# Mutating a nanobody against an ASCH domain-containing protein

The starting design was a 117-residue nanobody that lay against the strands and loops of its target, an ASCH domain-containing protein from Rhodobacterales. All structures and binding effects described here were computed, not measured.

Target sequence: MATLHLPLKGVYFDQIKSGEKVEEYRLATPFWVKRIEGREYDGIELAKGYPPKGDTSRRITRQWRGYRKTTITHPHFGPDPVEVYAIRVNP

Starting nanobody: QVQLQESGGGLVQPGGSLRLSCAASGSDVHMDIMGWYRQAPGKQRELVAAIYDGGYTKYADSVKGRFTISRDNAKNTVYLQMNSLKPEDTAVYYCTALNLGARKYYWGQGTQVTVSS

Residues are numbered sequentially along each chain, without an antibody scheme. In the binder's CDR3 loop, Leu100 rested on target Tyr25, Arg26, Leu27 and Val84, and Tyr105 on target Ile72, Thr73, His74 and Val82. Binder Arg103 hydrogen-bonded to target Tyr25 but lay near the target's like-charged Arg68. Ile33 of CDR1 met target Leu27 and Val82, while Tyr52 and Tyr56 of CDR2 spanned target Leu27, Thr29 and Pro30. Framework residues reached target Phe77 and Asp80.

Each design was compared with its parent, the best design up to that point.

## H30S

The H30S variant was predicted to be a stronger binder than the starting design, and it became the parent. Both histidine and the smaller serine only grazed target Lys9 from CDR1, so the contacts did not explain the gain.

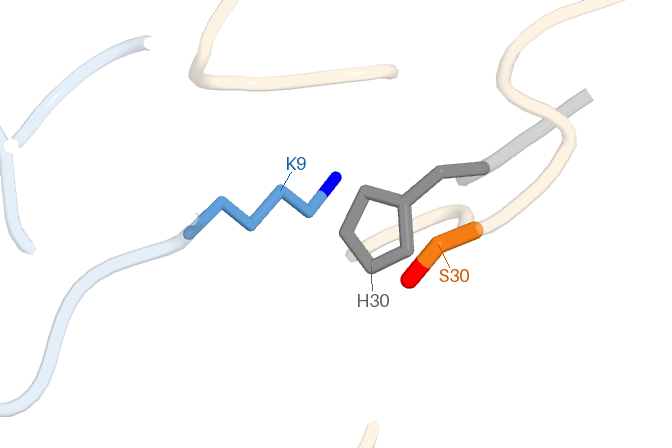
H30S beside target Lys9, with the old side chain gray, the new one orange and target residues blue. In every panel, a dashed line is a polar contact in that particular model; the discussion ignores those that don't recur across predictions.

## D32N and Y56V

Predicted affinity after D32N and Y56V fell sharply, and neither was kept. Binder Asp32 had brushed target Leu27, and Tyr56 had lain against target Pro30. Losing that aromatic-proline packing may have hurt, but the variant could not be placed reliably.

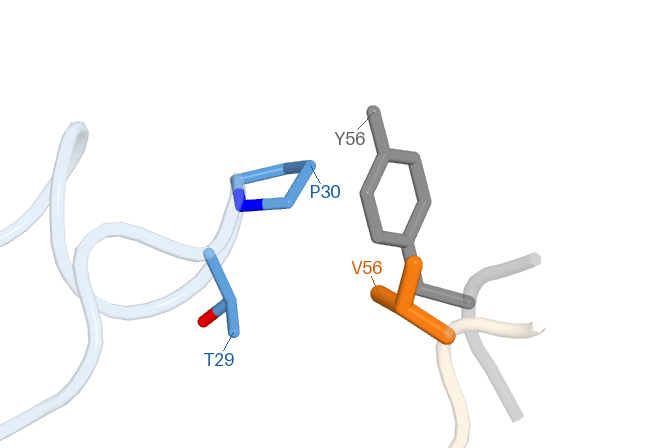
Y56V with target Thr29 and Pro30.

## A102E

I'd call A102E a predicted winner for binding, and it was carried forward. In CDR3, alanine's backbone had hydrogen-bonded to target Tyr12, whereas glutamate hardly touched that residue. The contacts left the improvement unexplained.

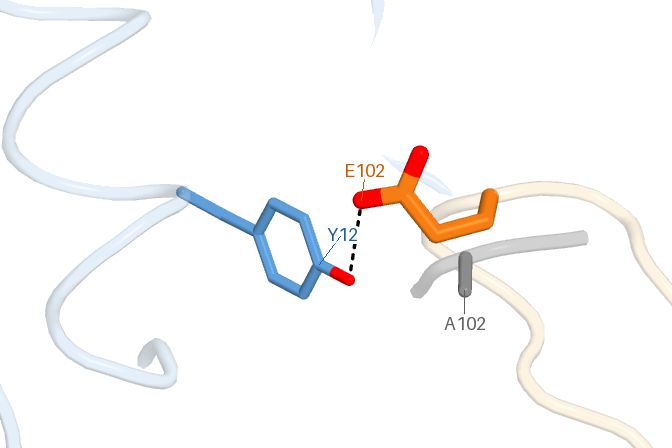
A102E with target Tyr12.

## D53E and G101N

D53E and G101N yielded a binder expected to grip more firmly, and both were kept. The longer Glu53 in CDR2 formed a salt bridge with target Lys9. In CDR3, Asn101 packed against target Tyr12 and hydrogen-bonded to Lys21, both of which glycine had only skimmed. Either gain could have outweighed binder Arg103's lost packing on target Tyr25.

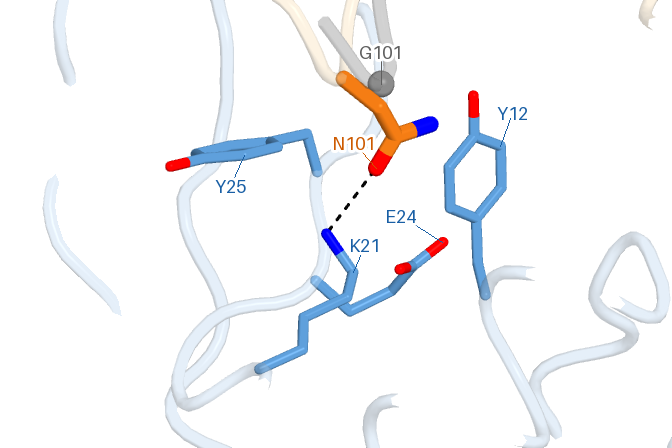
G101N among target Tyr12, Lys21, Glu24 and Tyr25.

## V29E, I33M, G54Y and K104R

With V29E, I33M, G54Y and K104R, modelled recognition was better, and all four entered the parent. Valine had simply leaned on target Lys9; Glu29 in CDR1 added a salt bridge to it and a hydrogen bond to target Tyr12. Tyr54 gave CDR2 a new aromatic contact with target Phe31. These were plausible contributors, since Met33 made less contact than isoleucine, position 104 stayed free, and binder Glu53 and Asn101 lost their polar links.

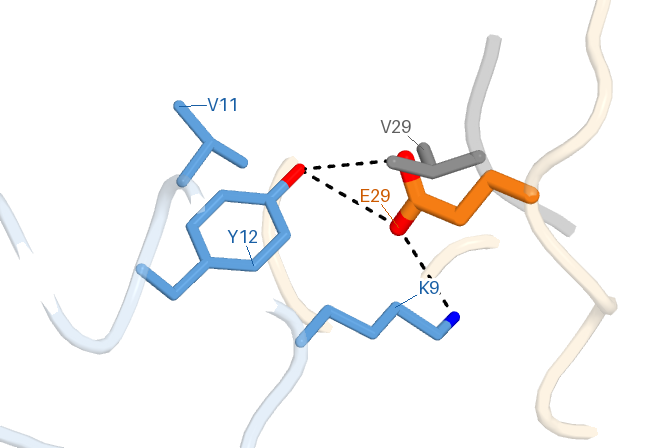
V29E with target Lys9, Val11 and Tyr12.

## Y105F

Next to the parent, Y105F was predicted to bind about equally well, and it was not adopted. The pose shifted, and the ring, now lacking its hydroxyl, moved from target residues 72–75 to Phe77, Gly78 and Pro79, with a backbone hydrogen bond to His76. The framework lost packing on target Phe77, perhaps cancelling any benefit.

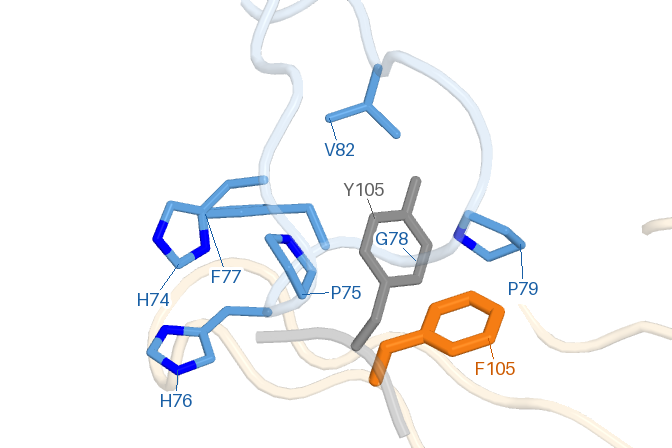
Y105F along target His74 to Pro79, with Val82.

## Y52S, N99G, L100D and R103F

The variant with Y52S, N99G, L100D and R103F was computed to be a far weaker binder and was dropped. In a different pose, Asp100 paired with target Lys9, while Phe103 occupied leucine's former patch. Ser52 lost tyrosine's hold on target Leu27 and Thr29, and Gly99 made no lasting contact. A carboxylate probably suited that largely nonpolar patch poorly.

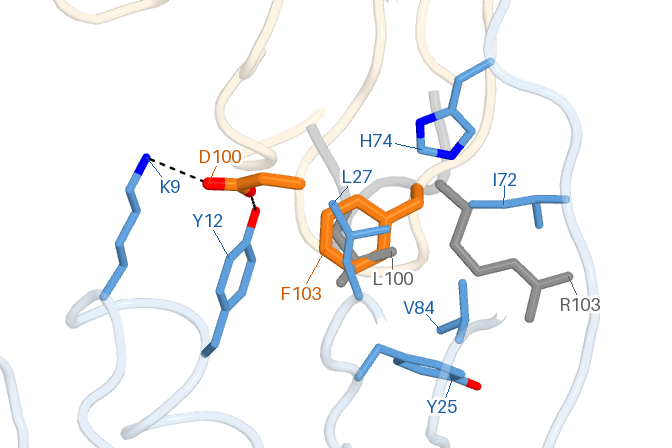
R103F and L100D with target residues including Lys9, Tyr12, Tyr25 and Leu27.

## E29I, G55D and R103G

Expected affinity after E29I, G55D and R103G was reduced, so the parent stood. Nonpolar Ile29 gave up the bonds to target Lys9 and Tyr12, and Gly103 lost arginine's packing on target Tyr25. Either loss could have mattered. Position 55 in CDR2 remained out of steady contact.

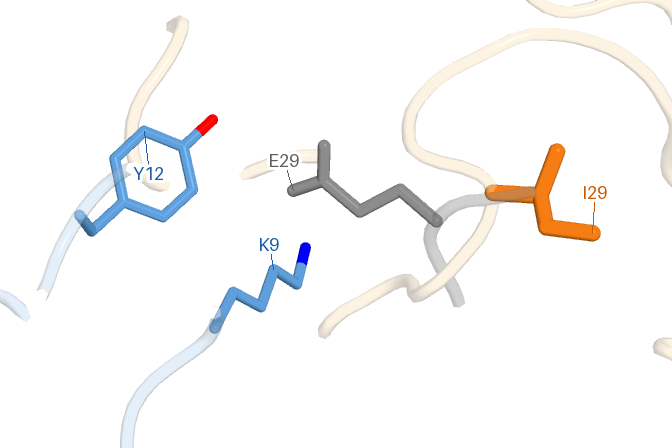
E29I with target Lys9 and Tyr12.

## Y52W, Y56R, N101I and R103Y

I'd call Y52W, Y56R, N101I and R103Y a heavy predicted loss, and none was kept. The old side chains had covered target Leu27, Thr29, Pro30, Tyr12 and Tyr25. With no trustworthy pose for the variant, the cause remained open.

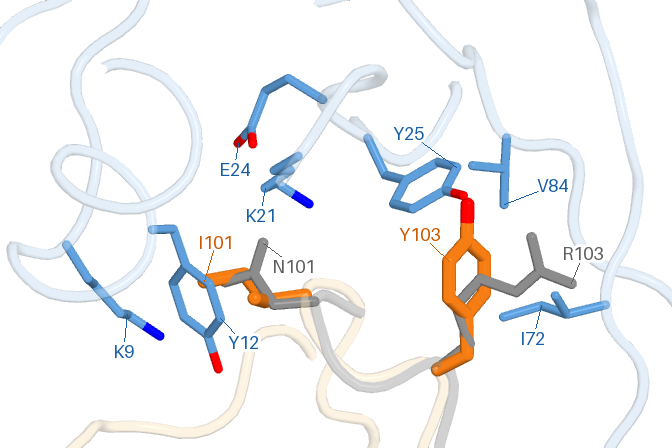
R103Y and N101I laid onto the parent's pose, near target Tyr12, Lys21 and Tyr25.

## M31L, R103G and Y105F

M31L, R103G and Y105F gave a binder modelled to hold the target more firmly, and it became the parent. The pose shifted, and Phe105 again lay along target Phe77, Gly78 and Pro79, bonding backbone to backbone with His76. Gly103 removed a positive charge near target Arg68. In CDR1, position 31 stayed clear of the target, Ser30 and Asp32 gained packing, and Glu29 lost its contacts.

Y105F alone had been neutral, and R103G had appeared in a losing design, so the benefit may have depended on the combination.

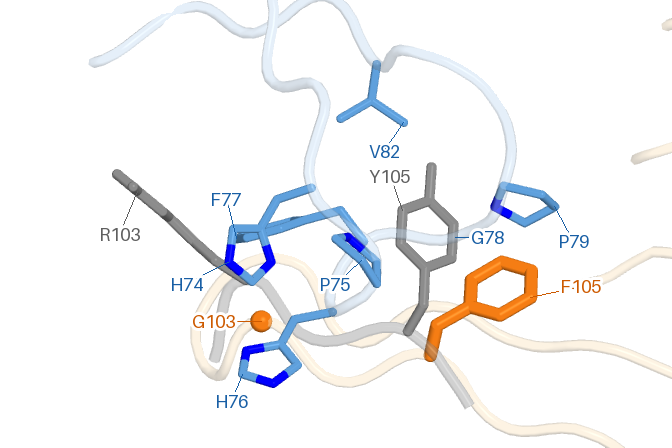
Y105F and R103G with target His74 to Pro79 and Val82.

## Y56R, L98G, L100I and F105V

With Y56R, L98G, L100I and F105V, predicted recognition was much poorer, and the set was discarded. In a shifted pose, Arg56 lost target Pro30, Gly98 lost target Leu27 and Phe77, and Val105 retreated to target Pro75 and His76. Ile100 kept most of leucine's partners. Removing so much nonpolar bulk probably loosened the fit.

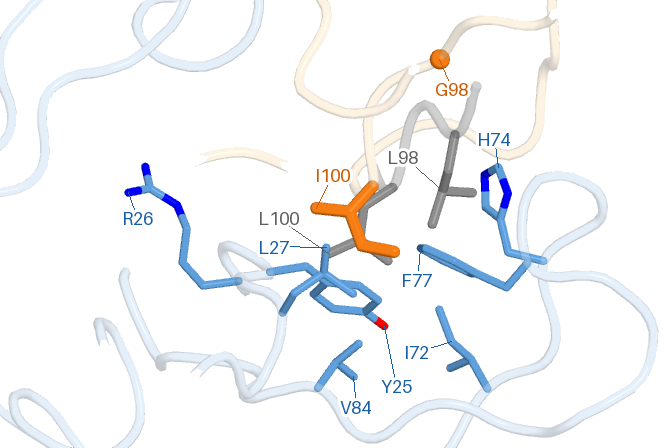
L100I and L98G with target residues including Tyr25, Leu27, Phe77 and Val84.

## E29I, N99S, N101S and F105Q

Beside the parent, the design with E29I, N99S, N101S and F105Q was expected to bind far worse and was set aside. The shorter Ser101 lost the hydrogen bond to target Lys21. Polar Gln105 kept the backbone bond but no longer covered target Gly78 and Pro79. Both losses were plausible causes, while Ile29 and Ser99 made only glancing contacts.

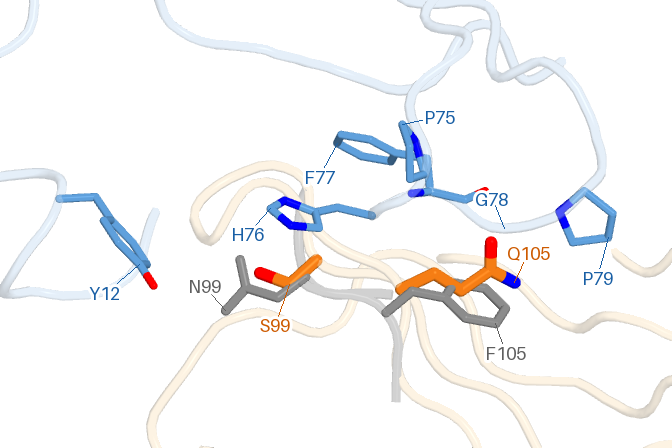
F105Q and N99S with target Tyr12 and Pro75 to Pro79.

## L98S, L100W and N101I

The L98S, L100W and N101I variant was predicted to be a much weaker binder, leaving the parent unchanged. Both leucines had pressed on target Leu27 and Phe77, and Asn101 had bonded to target Lys21. Serine offers less packing, tryptophan needs more room, and isoleucine's side chain cannot hydrogen-bond, but no dependable pose emerged to test these explanations.

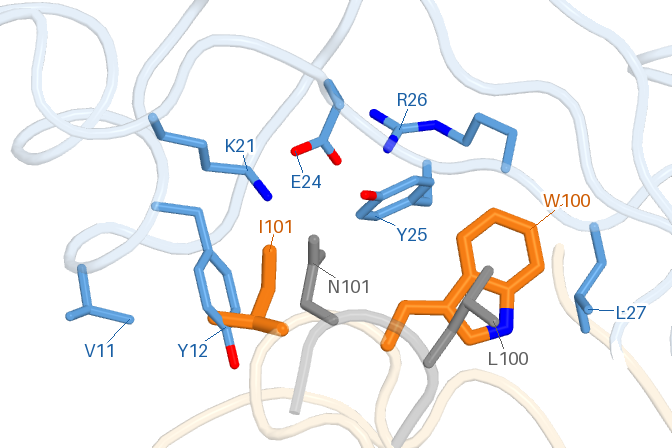
L100W and N101I laid onto the parent's pose, near target Tyr12, Lys21, Tyr25 and Leu27.

## E29I, M34T and G55D

Computed affinity after E29I, M34T and G55D was essentially unchanged, and the parent was retained. None of these CDR1 and CDR2 positions held a steady contact before or after. Glu29 had already let go of target Lys9 and Tyr12, which may explain why replacing it was now tolerated.

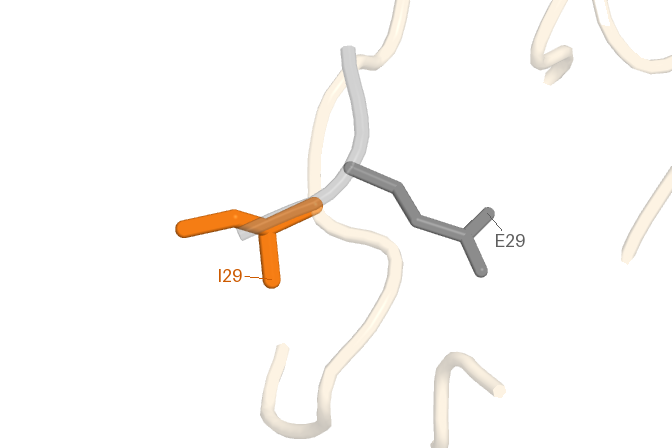
E29I, with no target residue near enough to draw.

## Y54F, N99K and G103T

I'd call Y54F, N99K and G103T a predicted loser, and the set went no further. Phe54 kept target Phe31 but lost Trp32, and Lys99, like asparagine, only brushed target Tyr12. Thr103 reached target Tyr25 and Ile72 as the pose shifted. Binder Asp32 and Tyr37 lost packing too, so the rearrangement may have cost more than it added.

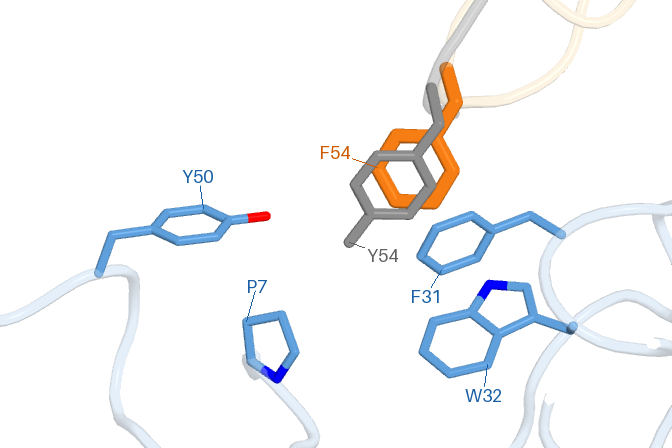
Y54F with target Pro7, Phe31, Trp32 and Tyr50.

## F105L

F105L produced a binder modelled to grip less firmly, so phenylalanine stayed. Leucine preserved the backbone bond to target His76 and packing on Phe77, but missed Gly78 and Pro79. Binder Leu100 also lost target Phe77. This lone mutation suggested that, in this parent, a broad ring covered the target loop better than a branched chain.

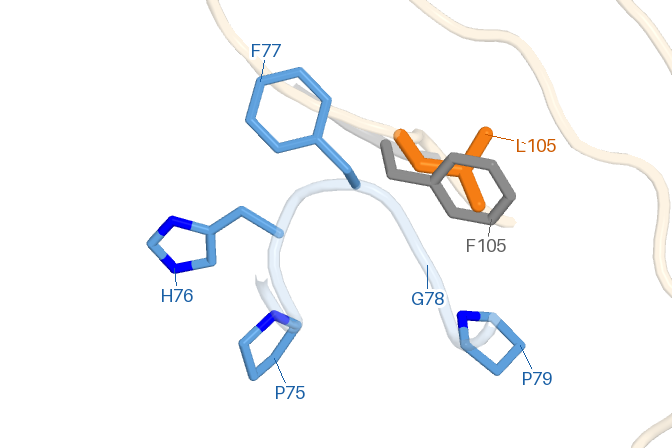
F105L along target Pro75 to Pro79.

## E53S, L100I, G103N and F105L

With E53S, L100I, G103N and F105L, computed recognition was far poorer, and none was adopted. Ser53 lost glutamate's hydrogen bond to target Trp32, Ile100 lost target Arg26 and Phe77, and Leu105 lost the backbone bond to target His76. The pose shifted, and the framework lost contacts with target Pro79 and Asp80. A new hydrogen bond from Asn103 to target His74 apparently could not compensate.

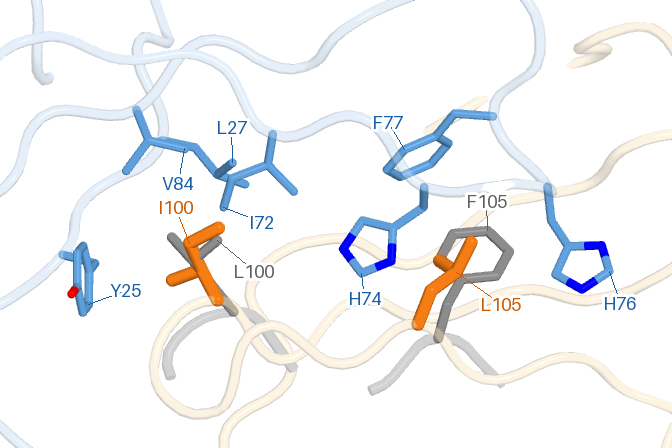
L100I and F105L with target residues including Tyr25, Leu27, His76 and Phe77.

## The final design and what the target wants

The best design came from the M31L, R103G and Y105F step and also carried V29E, H30S, I33M, D53E, G54Y, G101N, A102E and K104R. It was predicted to bind far better than the start, with a confidently modelled interface.

Final nanobody: QVQLQESGGGLVQPGGSLRLSCAASGSDESLDMMGWYRQAPGKQRELVAAIYEYGYTKYADSVKGRFTISRDNAKNTVYLQMNSLKPEDTAVYYCTALNLNEGRFYWGQGTQVTVSS

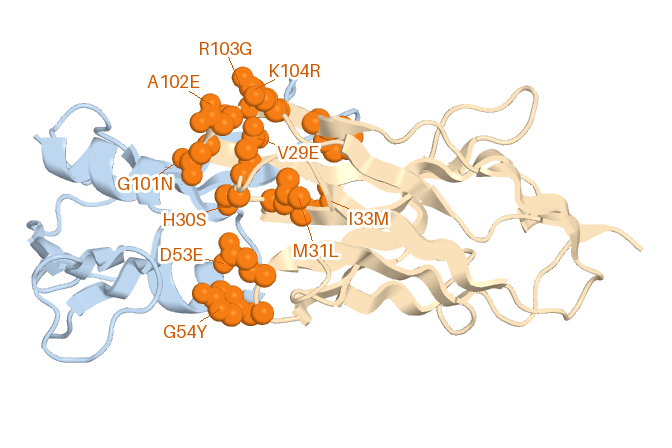
The final complex, with the target pale blue, the binder pale orange and side chains that differ from the start as orange spheres.

The predictions favored a nonpolar CDR3 core, with Leu98 and Leu100 bridging target Leu27 and Phe77. Alongside Gly103, they favored Phe105 on the target's His76–Pro79 loop, where framework Tyr37 and Trp107 also met Pro79. In CDR2, tyrosines at 52, 54 and 56 covered the target from Leu27 to Trp32. Polar side chains supplied hydrogen bonds: Glu53 to target Trp32, Asn101 to target Lys21 and Glu102 to target Tyr12.

The predictions disfavored smaller, nonaromatic residues at binder position 105. Every design that replaced Tyr52, Tyr56, Leu98, Leu100 or Asn101 also fared far worse. Those mutations always came in groups, so their individual costs remained unknown, but the modelling favored leaving these side chains in place.